# Antibody Fv mutations against a Flavobacteriales esterase

Target, an esterase from a Flavobacteriales bacterium: MRVKLKIPNFFHFETLMKVRVTDLNYGQHMGNDVFLSFAHESRVRYFKTIQMTERNFFGCPLIMVDSIVKYKSQAFLGDEIRIKISVVNCTSHGFQLFYLLKNNQTQIDVAYIQTSMVFYNYDNEKIMPFPKKFKDYLKIKN

Starting Fv: VH: QVQLQQPGAELVQPGTSVRLSCKASGYTFTSFDIHWVKQRPGQGLEWIGEINPENDETNYNEKFKTKATLTVDKSSSTAYMQLSSLTSEDSAVYYCTRGGEEIVAFAYWGQGTLVTVSA VL: DIQMTQSPASLSASVGETVTITCRASGNRDNKVAWYQQKQGKSPQLLVYNSDKLLDGVPSRFSGSESGTQYSLKINSLQPEDFGSYYCQHVFPFSTTFGSGTKLELK

This is the structural model for those sequences.
């Protein structure tokens, strides 16, 4: 039984990425593992626009603890993929990112991705509370 | 009801320091950051910085990093701003202010303290 | 940091007129803007937050809007109590910047 992903009504960020020859599998389409690489690059770009990194996100490091990829259609060499990111499902110690991957020319959905992010302190190896400054940021954006 | 109480005036000498107070009441003091704002006579508003009373984290406007020091006393629900090496440029009204429940903008303001640096 | 260029610096108007005050942000960094009113000798009072949301208790003749990096405060049917200074503010969790202000005076 598969978890159903709800597409958000609001997206905080979007970016464009092209499918490169190194992203292809033997079947000459984007490899299933590459979708998480696209998600990773896109969230780093998002964080950069608000002067954040995965090592310092509103004062605390982030780690990714799980992911779900729902494949909708194939992507091929030279396809331009629009990746839209939304912050969803906030908890006391983390949040989820939803990624909508869409072929920019055809407007066909390529994949839905959701990653679970947790605030973490590497020095004491503890899960940390959701930062107040990130709550404030979300109040501004939503 | 949320209140931020500030003394009305401070008369100080050049080259000295002054510590301005902002006593909070009507809410859980540690749940909201305290911001400080400067306004010179007849001029606009300048953000100085903020402090999180729960963990003492501060953020400063670069212009004020060496001028202002923000602290809190949780036991008295009071925020403080120390202004150092006072000059005539520091003569102004200084406000403390706080966001709202679901509002990041400054919903609650103290009445301001007029600091006059005697020539 | 984002700079806020506010205009006009001063504005004369009659009761009943509609006035608009503008702020322009120096860049597009997920900007949201607040608007404040300040009466002579008083603390600023929040009118609008998140660019277009009116604080409870503020008269409906006030409204905020945004278009790109330009933000506006509009006062429909100006009332005698609306005279004073107005400030925009770029709101962001770690830093914030005020516009230079607009003095609204009775003609």
């Amino acid at each position: 039984m598969r978890v159903k992903l709800k597409i958000p009504n609001f997206f905080h960020f979007e970016t464009l990425m092209k499918v490169r020859v190194t992203d292809l599998n033997y079947g000459q389409h984007m490899g299933n593992d590459v979708f998480l690489s696209f998600a990773h690059e896109s969230r780093v770009r998002y964080f950069k626009t608000i002067q954040m990194t995965e090592r310092n996100f509103f004062g605390c490091p982030l780690i990714m603890v799980d992911s779900i990829v729902k494949y909708k259609s194939q992507a091929f060499l030279g396809d331009e993929i629009r990746i839209k990111i939304s912050v969803v499902n906030c908890t006391s110690h983390g949040f989820q990112l939803f990624y909508l991957l869409k072929n920019n020319q055809t407007q066909i959905d390529v994949a839905y991705i959701q990653t679970s992010m947790v605030f973490y302190n590497y020095d004491n190896e503890k899960i940390m509370p959701f930062p107040k400054k990130f709550k404030d940021y979300l109040k501004i954006k939503n | 009801q949320v209140q931020l109480q500030q003394p009305g005036a401070e008369l100080v000498q050049p080259g000295t320091s002054v510590r301005l107070s902002c006593k909070a009441s009507g809410y859980t003091f540690t749940s909201f950051d305290i911001h400080w704002v400067k306004q010179r006579p007849g001029q606009g508003l300048e953000w100085i910085g903020e402090i999180n009373p729960e963990n003492d984290e501060t953020n400063y406007n670069e212009k004020f990093k060496t001028k202002a020091t923000l602290t809190v006393d949780k036991s008295s629900s009071t925020a403080y701003m120390q202004l150092s090496s006072l000059t005539s440029e520091d003569s102004a009204v200084y406000y403390c202010t706080r966001g709202g429940e679901e509002i990041v903008a400054f919903a609650y303001w103290g009445q301001g303290t007029l600091v006059t640096v005697s020539a | 940091d984002i700079q806020m260029t506010q205009s006009p610096a001063s504005l004369s108007a009659s009761v009943g007129e509609t006035v608009t005050i503008t702020c322009r942000a120096s860049g597009n960094r997920d900007n949201k803007v607040a608007w404040y009113q300040q009466k002579q000798g008083k603390s600023p009072q929040l009118l609008v937050y998140n660019s277009d949301k009116l604080l409870d208790g503020v008269p409906s003749r006030f409204s905020g809007s945004e278009s790109g990096t330009q933000y506006s405060l509009k006062i429909n049917s100006l009332q005698p109590e609306d005279f004073g200074s107005y400030y925009c503010q770029h709101v962001f969790p770690f830093s914030t910047t005020f516009g230079s202000g607009t003095k609204l005076e009775l003609k």

The site comprises helical residues T49, I50, K132, K133, D136, Y137, K139 and I140 and loop residues Q51, M52, F58, G59, K141 and N142, so it mixes hydrophobic side chains with several lysines. Binder residues are marked VH or VL, and unmarked residues belong to the target. Numbering is sequential along each chain and follows no antibody scheme.

Binding is judged from predicted interfaces, so structures and outcomes alike are computed, not measured. Each trial mutates the best design so far, the incumbent, and is compared with it.

Trial 1. VL N31->I and VL K32->R change neighbours in CDR-L1, where the asparagine has no steady target contact and the lysine rests against I140. The result is a predicted gain, and both mutations are carried forward. VL R32 lies against I140 and K141, despite sharing the latter's charge, while VL I31 finds no steady partner and VL R29 loses its hydrogen bond to Q51. Arginine's broader end group may improve the packing, though the two mutations are not tested separately.

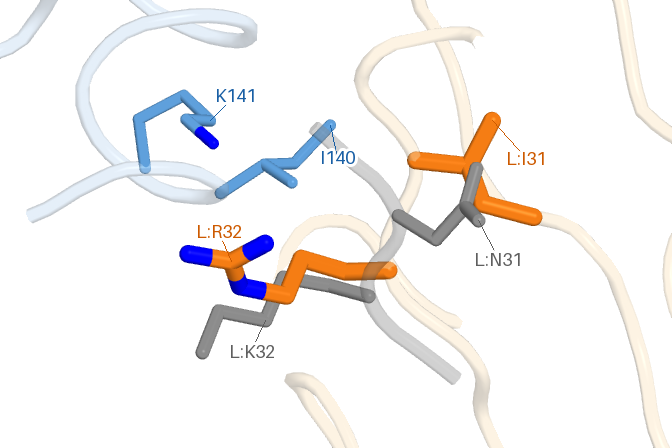
VL K32->R and VL N31->I are shown with I140 and K141, with old side chains gray, new ones orange and target residues blue. Dashes in these pictures mark polar contacts in a single prediction; the text counts only contacts that most of the models share.

Trial 2. VH E101->I replaces a CDR-H3 residue whose backbone hydrogen-bonds to K139, and VL F94->L replaces a CDR-L3 ring seated against M52, F58 and K133. A large predicted loss follows, and the incumbent stays. The variant cannot be placed reliably on the target, so its contacts are unknown. Losing either the ring's surface or a negative charge near the lysines could be responsible.

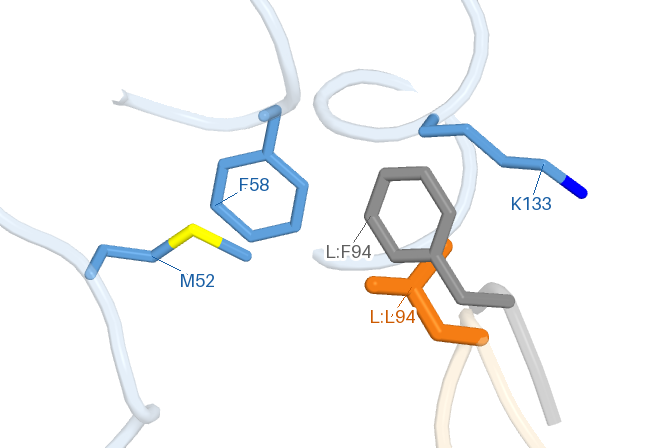
VL F94->L is overlaid on the incumbent's pose beside M52, F58 and K133.

Trial 3. This trial combines VH D33->T, VL D30->R and VL F94->M. VH D33, in CDR-H1, forms salt bridges with K132 and K133; VL D30, in CDR-L1, pairs with K141 and hydrogen-bonds to Y137; VL F94 covers M52, F58 and K133. The variant is predicted to bind far more weakly and is dropped. No dependable binding mode emerges. Removing two acids and adding a base plausibly suits this lysine-rich surface poorly, but the missing ring may also matter.

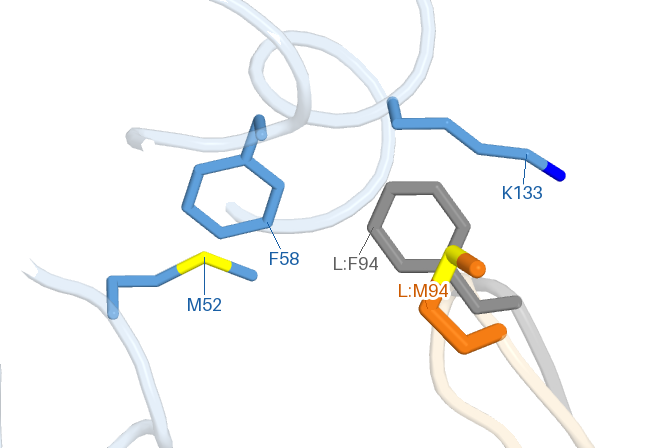
VL F94->M is superimposed on the incumbent's pose with M52, F58 and K133.

Trial 4. VH E102->D shortens a CDR-H3 acid that grazes K139, while VL P93->R replaces a CDR-L3 proline nestled among F58, K133, D136, Y137 and I140. The pair is predicted to be strongly deleterious and is not kept. The modelled complex is too uncertain to read. A long, charged arginine probably fits badly into a compact space beside K133, and the loop may also miss proline's rigidity.

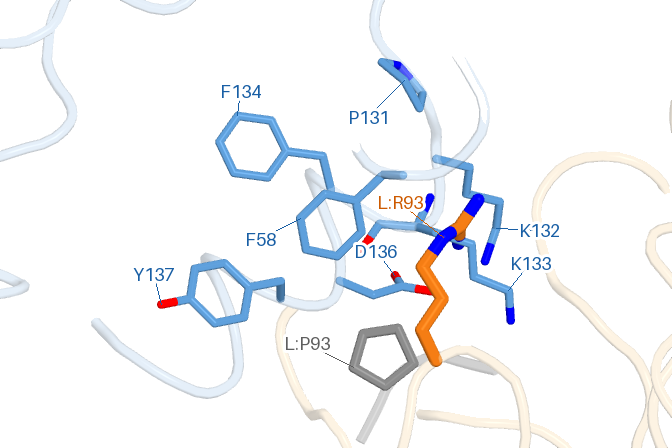
VL P93->R is laid onto the incumbent's pose among residues including F58, K133, D136 and Y137.

Trial 5. The mutations are VH D33->E, VH E50->K and VL R32->L. VH D33 pairs with K132 and K133, VH E50 in CDR-H2 also pairs with K133, and VL R32 contacts I140 and K141. Predicted binding falls sharply, leaving the incumbent in place. With no trustworthy pose, the cause can only be inferred. The charge reversal is the leading suspect, since it turns a partner of K133 into a like charge.

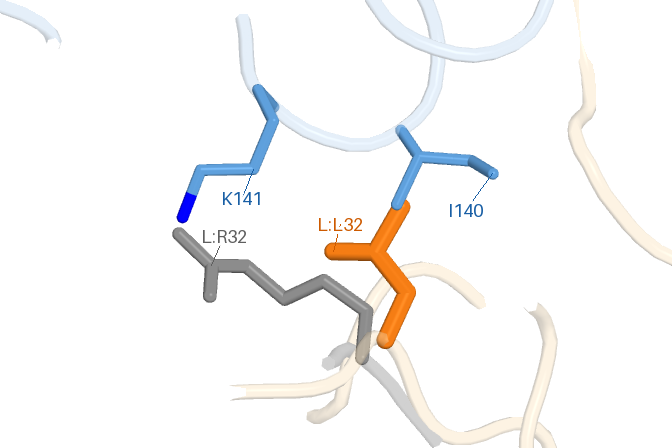
VL R32->L is overlaid on the incumbent's pose next to I140 and K141.

Trial 6. VH F32->Y, VL F92->Y and VL F94->L alter three phenylalanines. The first, in CDR-H1, has no steady contact; the second, in CDR-L3, brushes I50, Y137 and I140; the third sits against M52, F58 and K133. This variant is predicted to bind more weakly and is set aside. VL Y92 gains a hydrogen bond to the backbone of I50, while VL L94 keeps M52 and K133 but no longer reaches F58. The lost aromatic contact may outweigh the new bond.

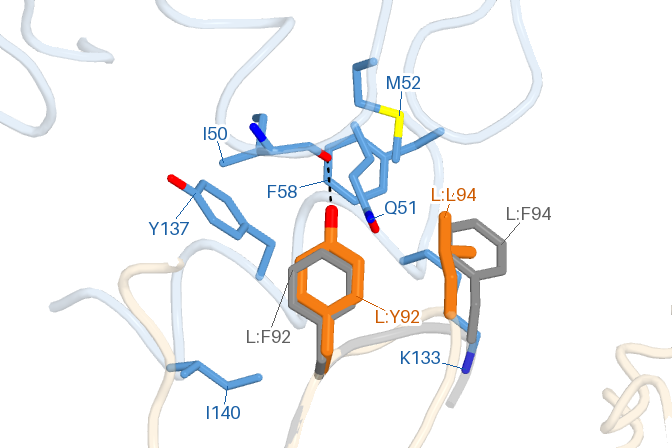
VL F94->L and VL F92->Y appear with residues including I50, M52, F58, K133 and Y137.

Trial 7. VH N52->D, in CDR-H2, accompanies VH E102->D. The old residues make only glancing contact with K132 and K139, respectively. The outcome is a predicted loss, and neither mutation is retained. VH D52 forms a salt bridge with K132 and VH D102 still grazes K139, so the contacts do not explain the result. In general, an exposed salt bridge can add little, because water already stabilizes both charges.

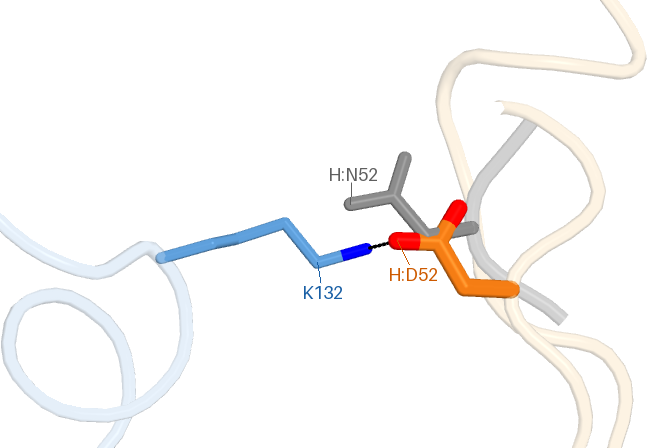
VH N52->D is shown with K132.

Trial 8. VH E102->K, VL D30->A and VL N50->S come together. VH E102 skims K139, VL D30 bonds to Y137 and K141, and VL N50 in CDR-L2 leans on I140 while hydrogen-bonding to the backbone of K139 and I140. The predicted loss is large, so the incumbent stands. The Fv has no well-defined placement. Likely contributors are a more positive charge facing the lysines and the shortening of two hydrogen-bonding side chains.

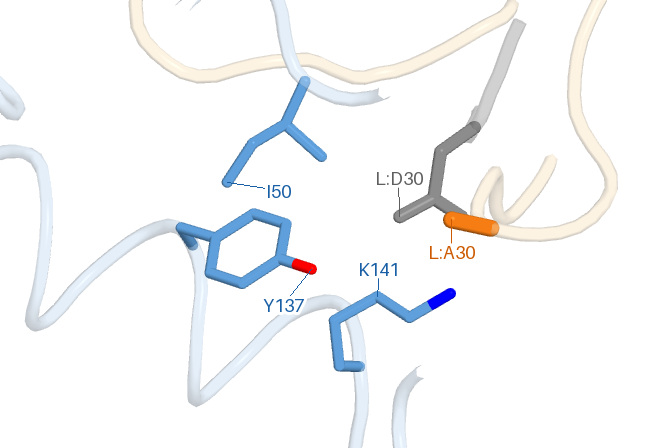
VL D30->A is shown with I50, Y137 and K141.

Trial 9. VH E50->D, VH V104->W and VL F92->R affect, in turn, a salt bridge to K133, CDR-H3 packing against D136, K139 and I140, and light contact with I50, Y137 and I140. Together they are predicted to be highly deleterious and are discarded. New contacts cannot be assigned with confidence. Each mutation has a possible cost: aspartate may fall short of K133, tryptophan may crowd the helix, and arginine brings charge to a largely hydrophobic patch.

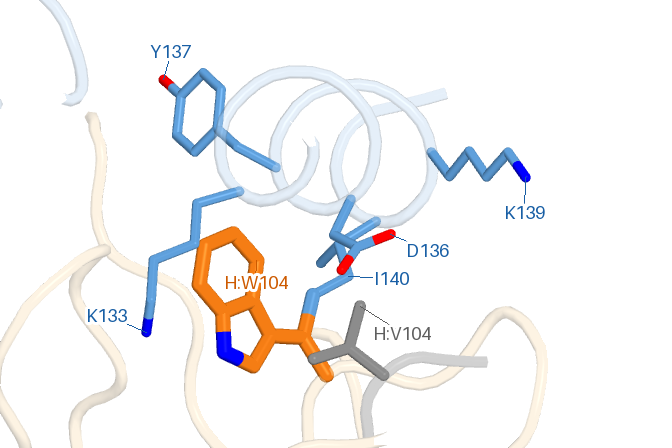
VH V104->W appears with K133, D136, Y137, K139 and I140.

Trial 10. VH S31->N changes a CDR-H1 residue at the fringe of K132, and VL R29->G removes a CDR-L1 side chain lying against Q51. The pair is predicted to be about neutral, and the incumbent is kept. VH N31 touches K132 just as lightly, and VL G29 has no steady contact. This suggests that the arginine's contact with Q51 contributes little.

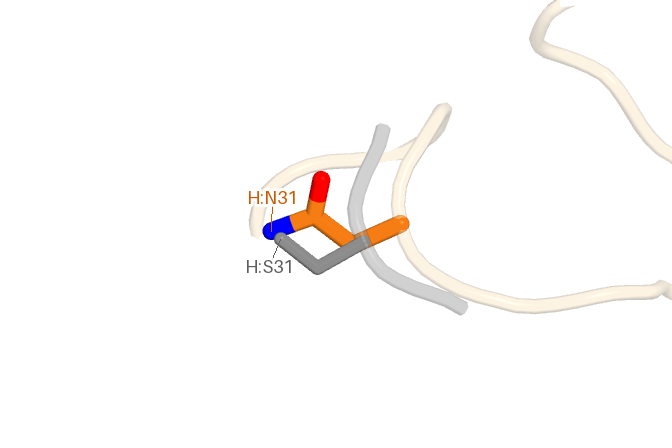
VH S31->N is shown with no target residue near enough to draw.

Trial 11. VH I34->M, at a CDR-H1 position without steady target contact, joins VH E102->D and VL D30->V. VH E102 brushes K139, and VL D30 engages Y137 and K141. Much weaker binding is predicted, and the variant is rejected. VH M34 and VH D102 contact the target much as their predecessors do, but VL V30 loses both the hydrogen bond and the salt bridge and only grazes K141. VL R29 regains its hydrogen bond to Q51. Losing the aspartate's interactions without enough compensation is the likeliest cause, although VH E102->D also features in two earlier losses.

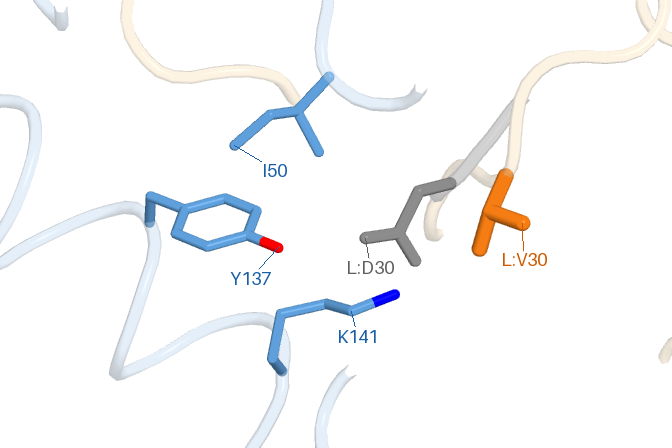
VL D30->V is drawn with I50, Y137 and K141.

Trial 12. VH N59->D alters a CDR-H2 residue that just reaches K133, and VL D30->W replaces the partner of Y137 and K141. This gives a large predicted loss, with no change of incumbent. The position of the Fv is unresolved. Tryptophan cannot form the salt bridge and may be too bulky here, but its effect is not separated from that of the VH mutation.

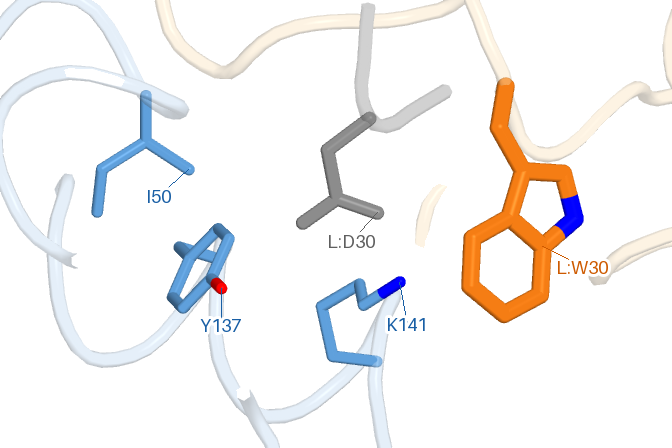
VL D30->W is laid onto the incumbent's pose with I50, Y137 and K141.

Trial 13. The mutations are VL R29->I, VL D30->S and VL T96->Y. VL R29 rests on Q51, VL D30 bonds to Y137 and K141, and VL T96 in CDR-L3 has no steady contact. The variant is predicted to bind more tightly and becomes the incumbent. VL Y96 hydrogen-bonds to K133, VL I29 lightly touches T49 and Q51, and VL S30 only brushes K141. VL P93 also loses its packing against I140. The aspartate's interactions are therefore dispensable in this combination. Tyrosine's longer reach may compensate, and small, polar serine may fit better than the earlier replacements, but no mutation is isolated.

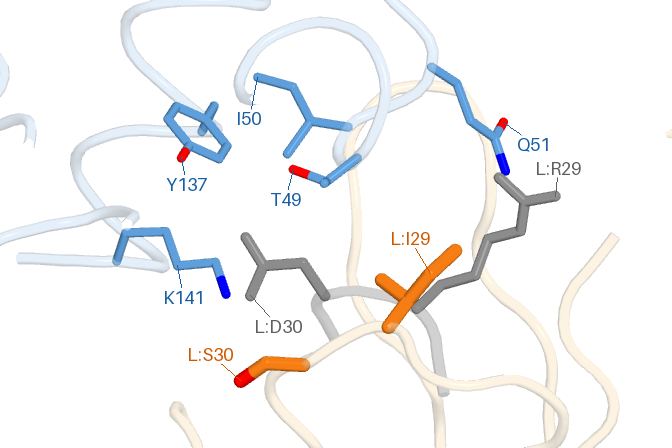
VL D30->S and VL R29->I are shown with T49, I50, Q51, Y137 and K141.

Trial 14. VL I29->L, VL R32->S and VL F94->Y change a marginal contact with T49 and Q51, a side chain lying against I140, and the ring beside M52, F58 and K133. They are predicted to be strongly deleterious, and none is carried forward. No reliable complex is obtained. Serine may be too short to cover I140, and tyrosine's hydroxyl may sit poorly near M52 and F58.

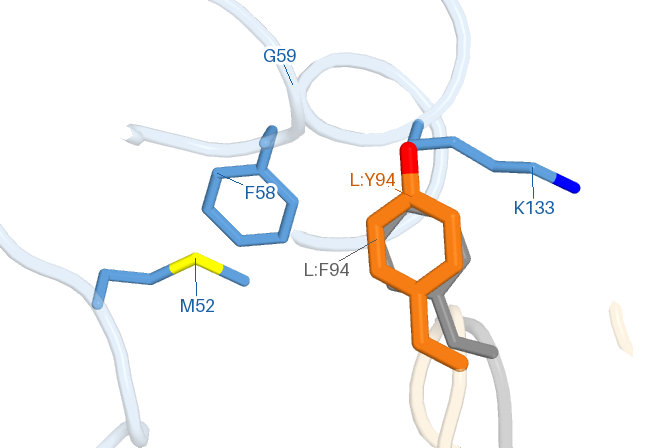
VL F94->Y appears with M52, F58, G59 and K133.

Trial 15. VH G100->S in CDR-H3 and VL L55->A in CDR-L2 change residues with no steady contact, while VL V91->P in CDR-L3 changes one that skims I140. A predicted gain results, and all three are kept. The new residues touch little: VH S100 grazes K132, VL P91 grazes I140, and VL A55 has no steady partner. Elsewhere, VL S30 gains hydrogen bonds with N142, including one between backbones, and VL I31 settles against Y137. The like-charge approaches of VH D33 to D136 and VL R32 to K141 disappear, as does the bond from VL N50 to the K139 backbone. The benefit is probably indirect, since replacing a glycine and adding a proline both restrict loop shape.

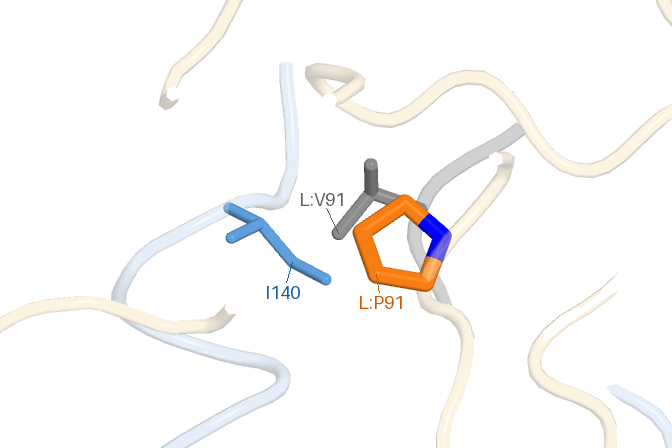
VL V91->P is shown with I140.

The design from trial 15 is the best overall and is predicted to bind far more tightly than the starting Fv. It carries VH G100->S and, in VL, R29->I, D30->S, N31->I, K32->R, L55->A, V91->P and T96->Y.

Final Fv: VH: QVQLQQPGAELVQPGTSVRLSCKASGYTFTSFDIHWVKQRPGQGLEWIGEINPENDETNYNEKFKTKATLTVDKSSSTAYMQLSSLTSEDSAVYYCTRGSEEIVAFAYWGQGTLVTVSA VL: DIQMTQSPASLSASVGETVTITCRASGNISIRVAWYQQKQGKSPQLLVYNSDKLADGVPSRFSGSESGTQYSLKINSLQPEDFGSYYCQHPFPFSYTFGSGTKLELK

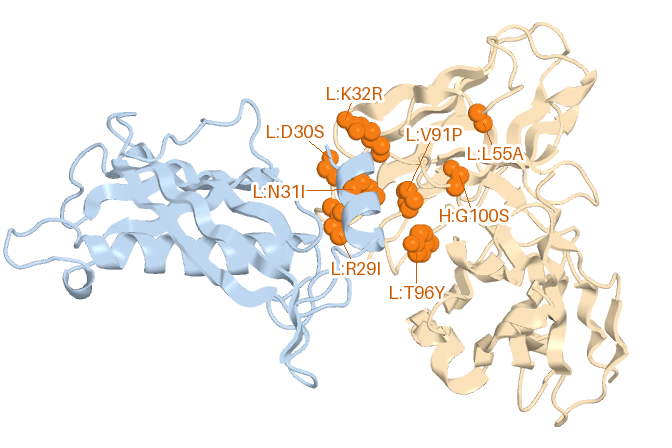
The whole final complex is shown with the target pale blue, the binder pale orange and side chains that differ from the start as orange spheres.

Every trial changes several residues, so preferences at single positions are inferences. The predictions favor a binder that surrounds K133 with acidic and polar partners, namely VH D33, VH E50 and VL Y96. They also favor a hydrophobic CDR-L3, with VL F92 against I50, M52, F58 and Y137, compact VL P93 against F58 and K133, and VL F94 against M52, F58 and K133. Near K139 and I140, the preferred design has a small hydrophobic side chain at VH V104, a backbone hydrogen bond from VH E101 and a long side chain at VL R32, which both packs and hydrogen-bonds. In the rest of CDR-L1, hydrophobic VL I29 meets I50 and Q51, VL I31 meets Y137 and I140, and small, polar VL S30 bonds to N142.

The predictions disfavor combinations that turn acids near the lysines into bases, put arginine at VL 92 or 93, put tryptophan at VH 104 or VL 30, shorten VL R32 or replace VL F94. An extra salt bridge or hydrogen bond does not guarantee a predicted gain, whereas loop positions with little direct contact may help by positioning their neighbours.